Scientist: The target is MarR, the multiple antibiotic resistance protein, from Alphaproteobacteria.

Its sequence is: MANDTIADYLVYQVARAHRRLHGELDDLLQEEGVQVEHWRVLDILSDGRGRSMGELASLVLMNHPALTKMLDKMVSNALVHRLPDINDARRVLVFITESGRALHDRIKEAVDAHDEALNRKLGKRDVARLKQILDTLDHAN

The starting antibody Fv is: VH: QVQLVQSGAEVKKPGASVKVSCKASGYTFTRYSMNWVRQAPGQGLEWMGEIYAGPLGIYYDEKFQGRVTMTRDTSISTAYMELSRLRSDDTAVYYCARVGYSGDSALAYWGQGTTVTVSS VL: DIQMTQSPSFLSASVGDRVTITCRASQSSDNELAWYQQKPEKAPKRLIYKASNLDSGVPSRFSGSGSGTEFTLTISSLQPEDFATYYCQQYWTRTITFGQGTKLEIK

Predicted structure:
């Protein structure tokens, strides 16, 4: 069976699903004045550990120039700050601030409730299967 | 702290519609869905559907598709369930219910129930 | 849809007895299974979620176990206030389904 339209391609379907899901979460976070990527930075740093630019870029799924621009804005808003790595002075680590943690904690319940509601809408059995398939695409040899 | 307070008992004739309300308090209403469950006299529990938070929409159990409408009014933190073309076997107690917090998708919080009686 | 079948449908037991109610699913429900207690003319009260997590305020004599297709609710020492109907509920699939109920009578 050949692919009759662009929408028949798996890569296209995944891109469209990402666009929809990302947009829904972005709309949720708009009430808090936060973008999805800001949330990801705050959540990653919420354990109190510093991360290098490279570590963050990989985890937030952003290229370095875009992440740098976003982090500069987050620093100016006192949500994160940069410090030299105590164990390697050649590195600069990004840390969450008290203000960043307060923002994270304020929005975490909403994000978790949204994710759980999405899982229920799709059915948790199907979501579990989907996550297995996505993991195969992302991390399998 | 979570409270779900439902509208009072209703008596309806076959063919009519009924609209049950569920006023929520003690949590951020817009962040959680609302479920509806009914129980006919002497019978078990029957899930009717869920109105999801935000843009996620609504899912009705197939048995009620076409007769049930779930809505909500976020300005007064109230959910509604309307059942149309009522039949005598729609006589039941109707409950609203909400899932638990964080990773808990089972129905944790229940309204007091609304008795709907359908008789000629 | 996943069909949930409880056994027994009716159970008579004495105060102090150990009581076990079984819920069987027509397909795996993983561990997404809850137990409810319902007394006459009252809303259901949740006892257990995710098969084995005891809800806050529920006496420790209640416990749940199982996964997949078979789940049990156990009352280790039956009390007079435990007279009620008990329901299991799966929430693994999009359509939520309940067992038909087990009516527990004391005596």
């Amino acid at each position: 069976m050949a692919n009759d339209t662009i929408a028949d391609y798996l890569v296209y379907q995944v891109a469209r699903a990402h666009r929809r899901l990302h947009g829904e979460l972005d709309d949720l976070l708009q009430e808090e004045g936060v973008q999805v990527e800001h949330w990801r930075v705050l959540d990653i740093l919420s354990d109190g550990r510093g991360r290098s630019m490279g570590e963050l870029a990989s985890l937030v799924l952003m290229n370095h120039p875009a992440l740098t621009k976003m982090l500069d804005k987050m620093v100016s808003n006192a949500l994160v700050h940069r410090l030299p790595d105590i164990n390697d002075a050649r590195r600069v680590l990004v840390f969450i601030t008290e203000s960043g943690r307060a923002l994270h904690d304020r929005i975490k319940e909403a994000v978790d409730a949204h994710d759980e509601a999405l899982n229920r809408k799709l059915g948790k059995r199907d979501v579990a299967r989907l996550k297995q398939i996505l993991d195969t695409l992302d991390h399998a040899n | 702290q979570v409270q779900l307070v439902q509208s009072g008992a209703e008596v309806k004739k076959p063919g009519a519609s009924v609209k049950v309300s569920c006023k929520a308090s003690g949590y951020t209403f817009t962040r959680y869905s609302m479920n509806w469950v009914r129980q006919a006299p002497g019978q078990g529990l029957e899930w009717m559907g869920e109105i999801y938070a935000g843009p996620l929409g609504i899912y009705y159990d197939e048995k009620f598709q076409g007769r049930v409408t779930m809505t909500r009014d976020t300005s007064i933190s109230t959910a509604y369930m309307e059942l149309s073309r009522l039949r005598s076997d729609d006589t039941a107690v109707y409950y609203c219910a909400r899932v638990g917090y964080s990773g808990d998708s089972a129905l944790a919080y229940w309204g007091q129930g609304t008795t709907v009686t359908v008789s000629s | 849809d996943i069909q949930m079948t409880q056994s027994p449908s009716f159970l008579s037991a004495s105060v102090g007895d150990r009581v076990t109610i079984t819920c069987r699913a027509s397909q795996s429900s993983d561990n997404e299974l809850a137990w409810y207690q319902q007394k006459p003319e009252k809303a259901p009260k949740r006892l257990i979620y995710k098969a084995s997590n005891l809800d806050s305020g529920v006496p420790s004599r209640f416990s749940g176990s199982g996964s997949g297709t078979e789940f049990t609710l156990t009352i280790s020492s039956l009390q007079p206030e435990d007279f009620a109907t008990y329901y299991c509920q799966q929430y693994w699939t999009r359509t939520i389904t309940f067992g038909q109920g087990t009516k527990l009578e004391i005596k």

Where does it sit?

Colleague: On a mostly helical stretch near the target's C-terminus, running from acidic E109 and E116 to basic R120, K121, K124 and R125. HC and LC mark the antibody's heavy and light chains, each numbered sequentially. All structures and binding effects here are computed rather than measured.

Scientist: LC Y91, in CDR-L3, only grazes target K124. Is LC Y91→R expected to keep, gain or lose binding?

Colleague: Likely to gain, so it becomes the parent sequence. The arginine lies against target R120, despite their like charges. Elsewhere, HC R31 gains a salt bridge to target E109 and the HC G103 backbone bonds to target K124, while some other contacts go. These shifts may help; the local contact doesn't explain the gain.

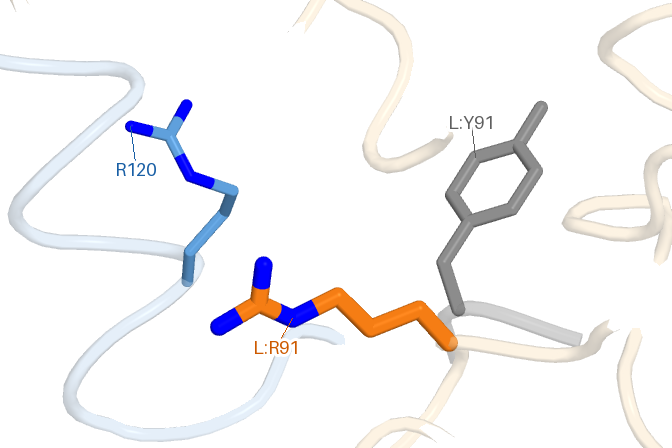
LC Y91→R beside target R120, with the old side chain gray, the new one orange and target residues blue. These views use one predicted model apiece and draw its polar contacts as dashes; the discussion ignores those that don't recur across predictions.

Scientist: HC L56, in CDR-H2, nestles against target H114, A117 and L118, with a backbone hydrogen bond to K121. Would you keep or drop HC L56→D?

Colleague: Drop it; predicted binding suffers. Aspartate retains the backbone bond and pairs with target R20, but gives up leucine's packing. A salt bridge apparently cannot replace covering that largely nonpolar patch.

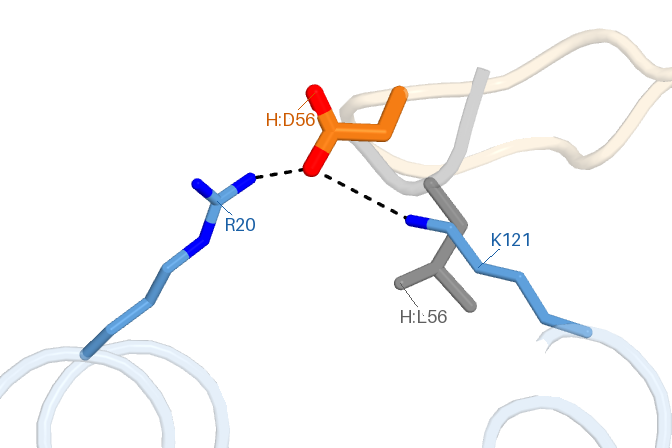
HC L56→D with target R20 and K121, the old binder laid onto the new pose.

Scientist: HC Y52 touches target K121, and LC R91 touches target R120. What is your estimate for HC Y52→W with LC R91→S?

Colleague: Binding weakens, by this estimate. Tryptophan meets target A117 and R120, while serine only skims R120 and K124. HC S33 and HC V99 lose their hold on target R120, which may matter, but neither change can be blamed alone.

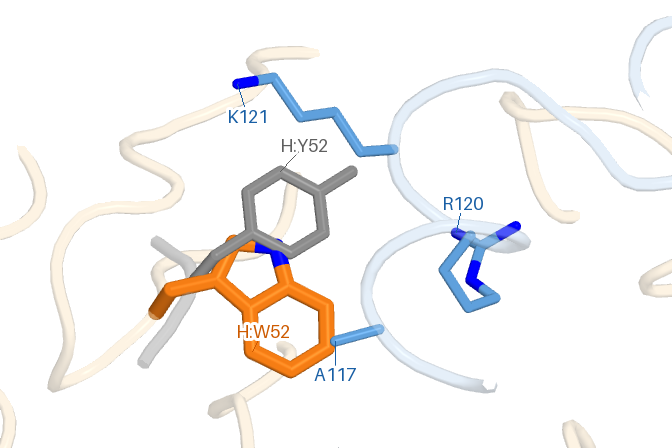
HC Y52→W with target A117, R120 and K121.

Scientist: HC V99, in CDR-H3, rests against target R120. What is expected of HC V99→W?

Colleague: It is likely to lose a lot of binding. Tryptophan reaches target A113, E116 and R120, but HC Y32 and HC S105 lose packing there. Its bulk probably crowds its neighbours.

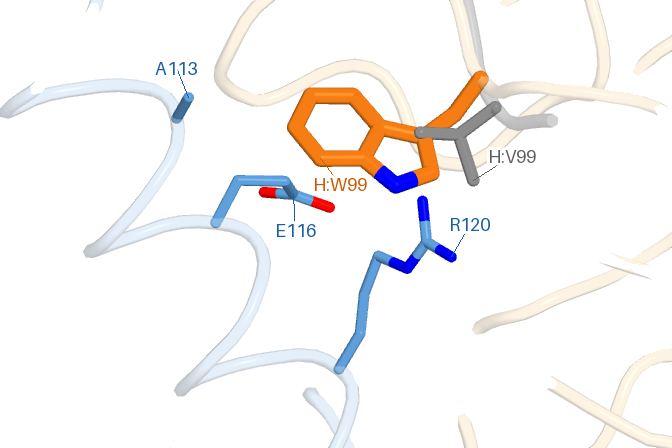
HC V99→W with target A113, E116 and R120.

Scientist: Would you keep HC Y52→R with HC V99→D, replacing residues that touch target K121 and R120, respectively?

Colleague: Drop it; predicted binding suffers badly. No reliable bound arrangement emerges, so contacts can't explain it. Arginine near target K121, or a partly buried aspartate, could be costly.

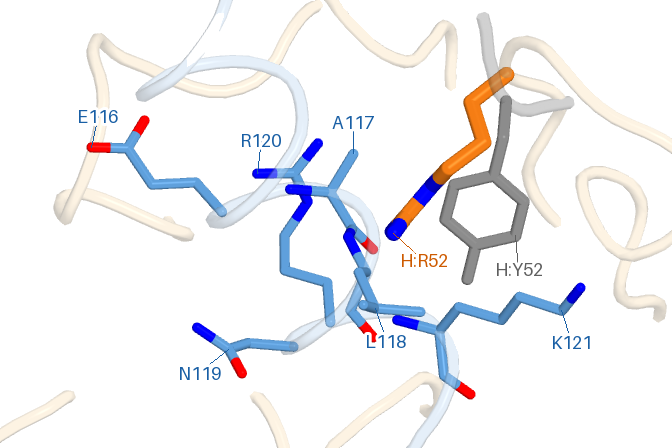
HC Y52→R laid onto the earlier design's pose, with target E116 through K121.

Scientist: Does HC Y52→I alone, at that contact with target K121, strengthen, weaken or preserve binding?

Colleague: Weakens, by this estimate. Isoleucine touches target A117, R120 and K121, but HC L56 loses its contact with target H114 and its backbone bond to K121. The branched side chain may unsettle the loop.

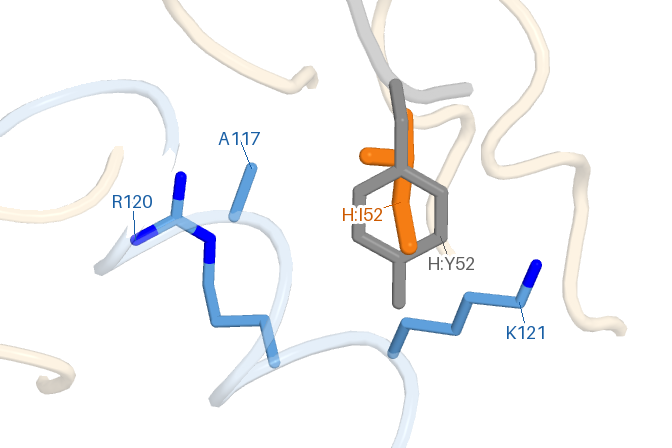
HC Y52→I with target A117, R120 and K121.

Scientist: HC R31, in CDR-H1, forms a salt bridge with target E109 and touches A110. Is HC R31→L expected to keep, gain or lose binding?

Colleague: Likely to gain, and it joins the parent sequence. Leucine lies against target E109 and A110, HC Y32 settles onto target E109, and the HC G103 backbone bonds to target E116. Compact nonpolar packing seems to suit this spot better than the salt bridge.

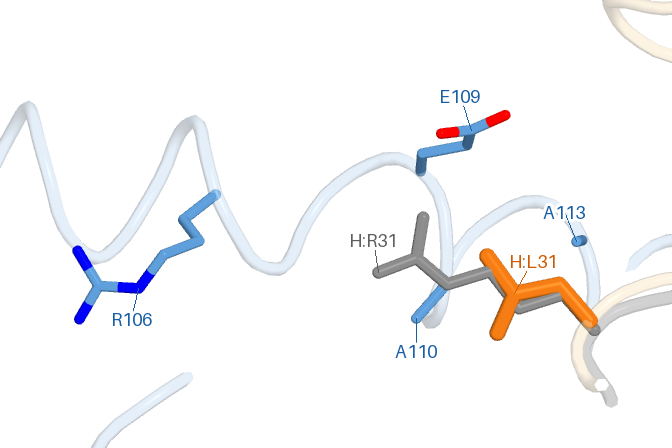
HC R31→L with target R106, E109, A110 and A113.

Scientist: HC T28 has no stable target contact, while HC G103, in CDR-H3, bonds through its backbone to target E116 and K124. Would you keep HC T28→N with HC G103→Y?

Colleague: Keep it; predicted binding improves, and both enter the parent sequence. Tyrosine retains those backbone bonds, leans on target D115 and E116, and hydrogen-bonds to D115. The asparagine makes no lasting contact. That suggests tyrosine contributes, though no variant separates the two.

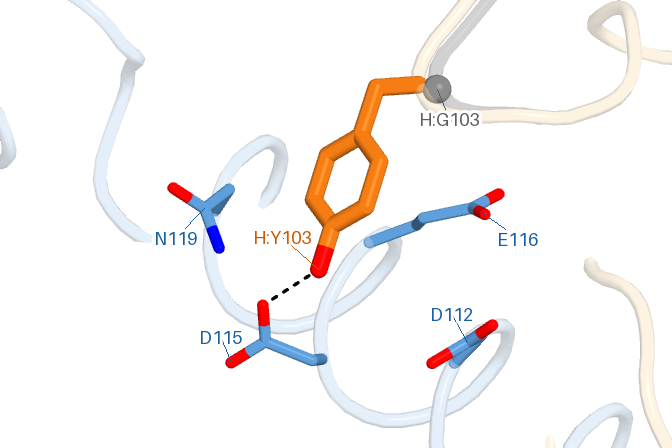
HC G103→Y with target D112, D115, E116 and N119.

Scientist: LC R94 lies along target K121 and hydrogen-bonds to its backbone. What is your estimate for LC R94→E?

Colleague: Binding weakens greatly, by this estimate, with no dependable placement on the target. Glutamate looks attractive beside a lysine, but it cannot donate a hydrogen bond to a backbone carbonyl, which may be arginine's job here.

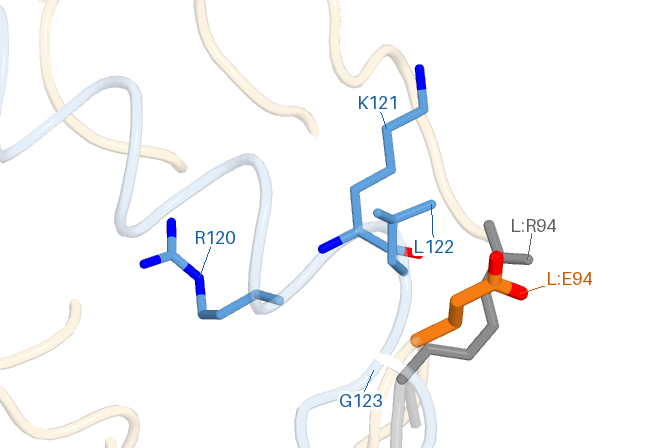
LC R94→E laid onto the earlier design's pose, with target R120, K121, L122 and G123.

Scientist: HC L31 touches target E109 and A110, and HC S102 brushes target E116. What is expected of HC L31→Y with HC S102→P?

Colleague: A large loss of binding is likely. Tyrosine adds target A113, but HC Y32 loses its grip on target E109 and A113. Proline still only brushes target E116. The aromatic ring may displace its neighbour, or proline may distort CDR-H3.

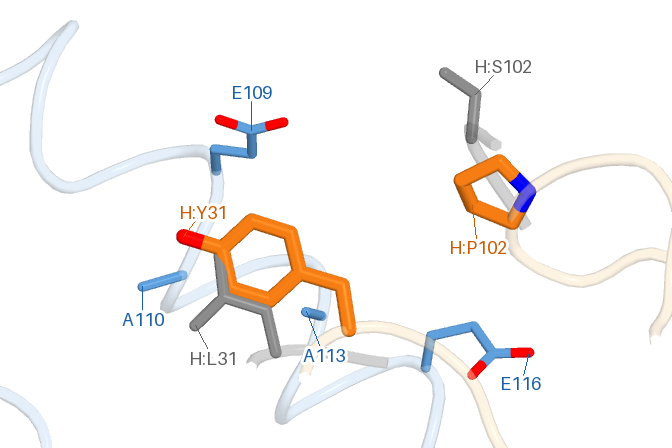
HC L31→Y and HC S102→P with target E109, A110, A113 and E116.

Scientist: HC S33 hydrogen-bonds to target R120. Would you keep or drop HC S33→Y?

Colleague: Drop it; predicted binding falls sharply, and the complex has no trustworthy geometry. There is probably too little room for a ring beside target R120.

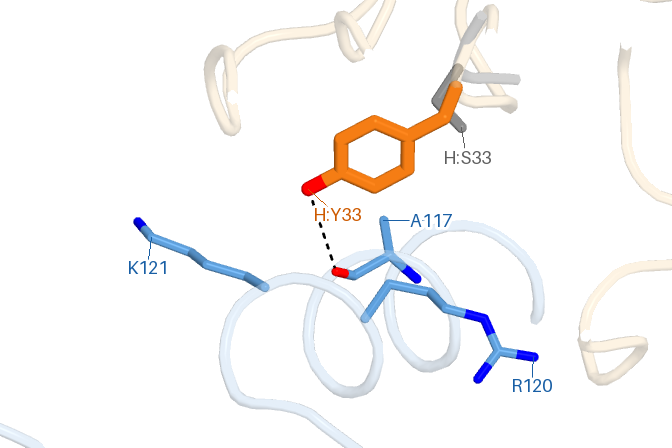
HC S33→Y with target A117, R120 and K121.

Scientist: How do you estimate HC Y52→L with LC R91→D, at the contacts with target K121 and R120, respectively?

Colleague: It roughly preserves binding, by this estimate, and the parent sequence stays. Leucine still touches target K121, while aspartate makes only glancing contact with R120 and K124. Gains and losses elsewhere may cancel. In this pairing, at least, LC position 91 needs no positive charge.

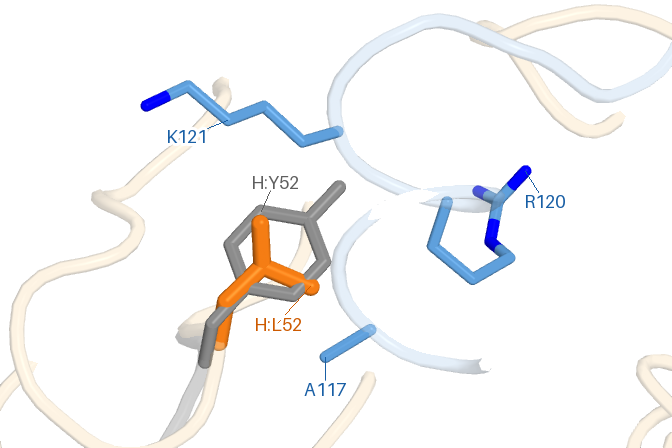
HC Y52→L with target A117, R120 and K121.

Scientist: With HC L31 on target E109 and A110, and HC Y52 on target K121, should HC L31→F plus HC Y52→W keep, gain or lose binding?

Colleague: Likely to lose, heavily. Phenylalanine adds target A113 and tryptophan adds A117 and R120, yet HC Y32 no longer rests on target E109. Both variants with a ring at HC position 31 disturb that neighbour, suggesting crowding, though each carries a second change.

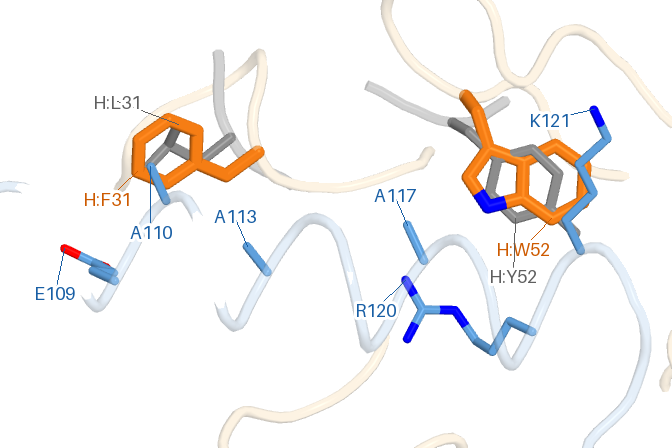
HC L31→F and HC Y52→W with target E109, A110, A113, A117, R120 and K121.

Scientist: HC L56 covers target H114, A117, L118 and K121, while LC T93 scarcely reaches target G123 and R125. Would you keep HC L56→D with LC T93→V?

Colleague: Drop it; predicted binding suffers severely, without a credible docking. The aspartate is already unfavorable alone in an earlier parent sequence, so valine's share is unclear.

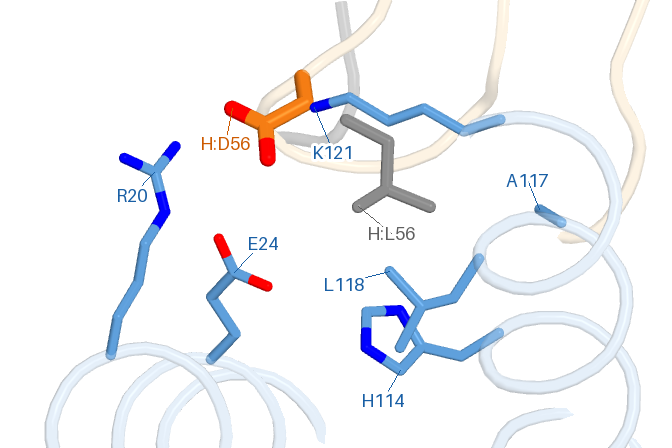
HC L56→D laid onto the earlier design's pose, with target R20, E24, H114, A117, L118 and K121.

Scientist: Does HC L56→Q, on that same patch, strengthen, weaken or preserve binding?

Colleague: Weakens it greatly, by this estimate, and the antibody's placement is uncertain. Glutamine is neutral, so losing the hydrophobic side chain is a plausible problem shared with aspartate.

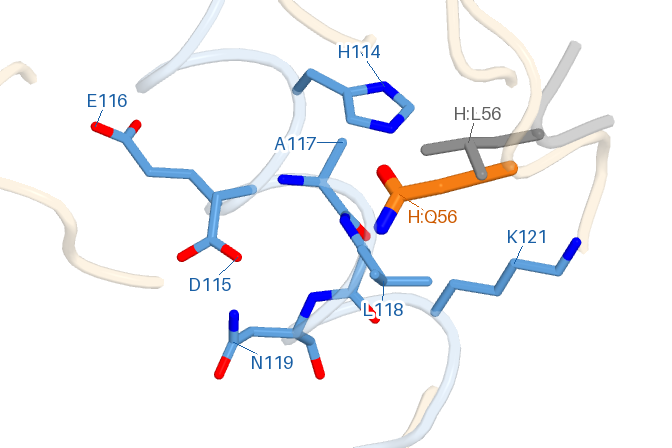
HC L56→Q laid onto the earlier design's pose, with target H114 through N119 and K121.

Scientist: Which design comes out best overall?

Colleague: The one carrying LC Y91→R, HC R31→L, HC T28→N and HC G103→Y. It is predicted to bind far better than the start, with a confidently modelled interface.

Its sequence is: VH: QVQLVQSGAEVKKPGASVKVSCKASGYNFTLYSMNWVRQAPGQGLEWMGEIYAGPLGIYYDEKFQGRVTMTRDTSISTAYMELSRLRSDDTAVYYCARVGYSYDSALAYWGQGTTVTVSS VL: DIQMTQSPSFLSASVGDRVTITCRASQSSDNELAWYQQKPEKAPKRLIYKASNLDSGVPSRFSGSGSGTEFTLTISSLQPEDFATYYCQQRWTRTITFGQGTKLEIK

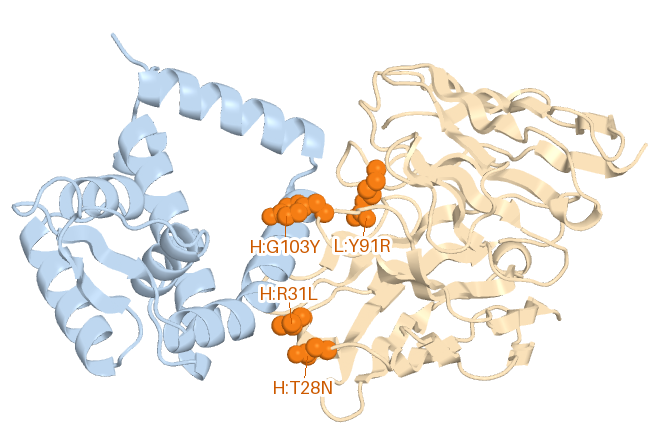
The whole final complex, target pale blue and binder pale orange, with side chains that differ from the start as orange spheres.

Scientist: What does this target want from a binder?

Colleague: The predictions favor moderately sized nonpolar side chains on the helix: HC L56 over target H114, A117 and L118, and HC L31 beside target A110, leaving HC Y32 room at target E109 and A113. They also favor HC Y103, introduced alongside HC N28, which offers a ring and hydrogen bonds to target D115 and E116.

At the basic end, target R120 is held by small HC S33 and HC V99 and acidic HC E50. HC Y52 and LC R94 meet target K121, LC E32 pairs with target K124, and LC W92 bonds backbone to backbone with target K124 and R125. Arginine is favored over tyrosine at LC position 91, for unclear reasons.

The predictions argue against polar residues at HC 56, large rings at HC 33 and 99 and probably HC 31, and glutamate at LC 94. Extra contacts or an opposite charge seem to offer little here when they cost existing packing and hydrogen bonds.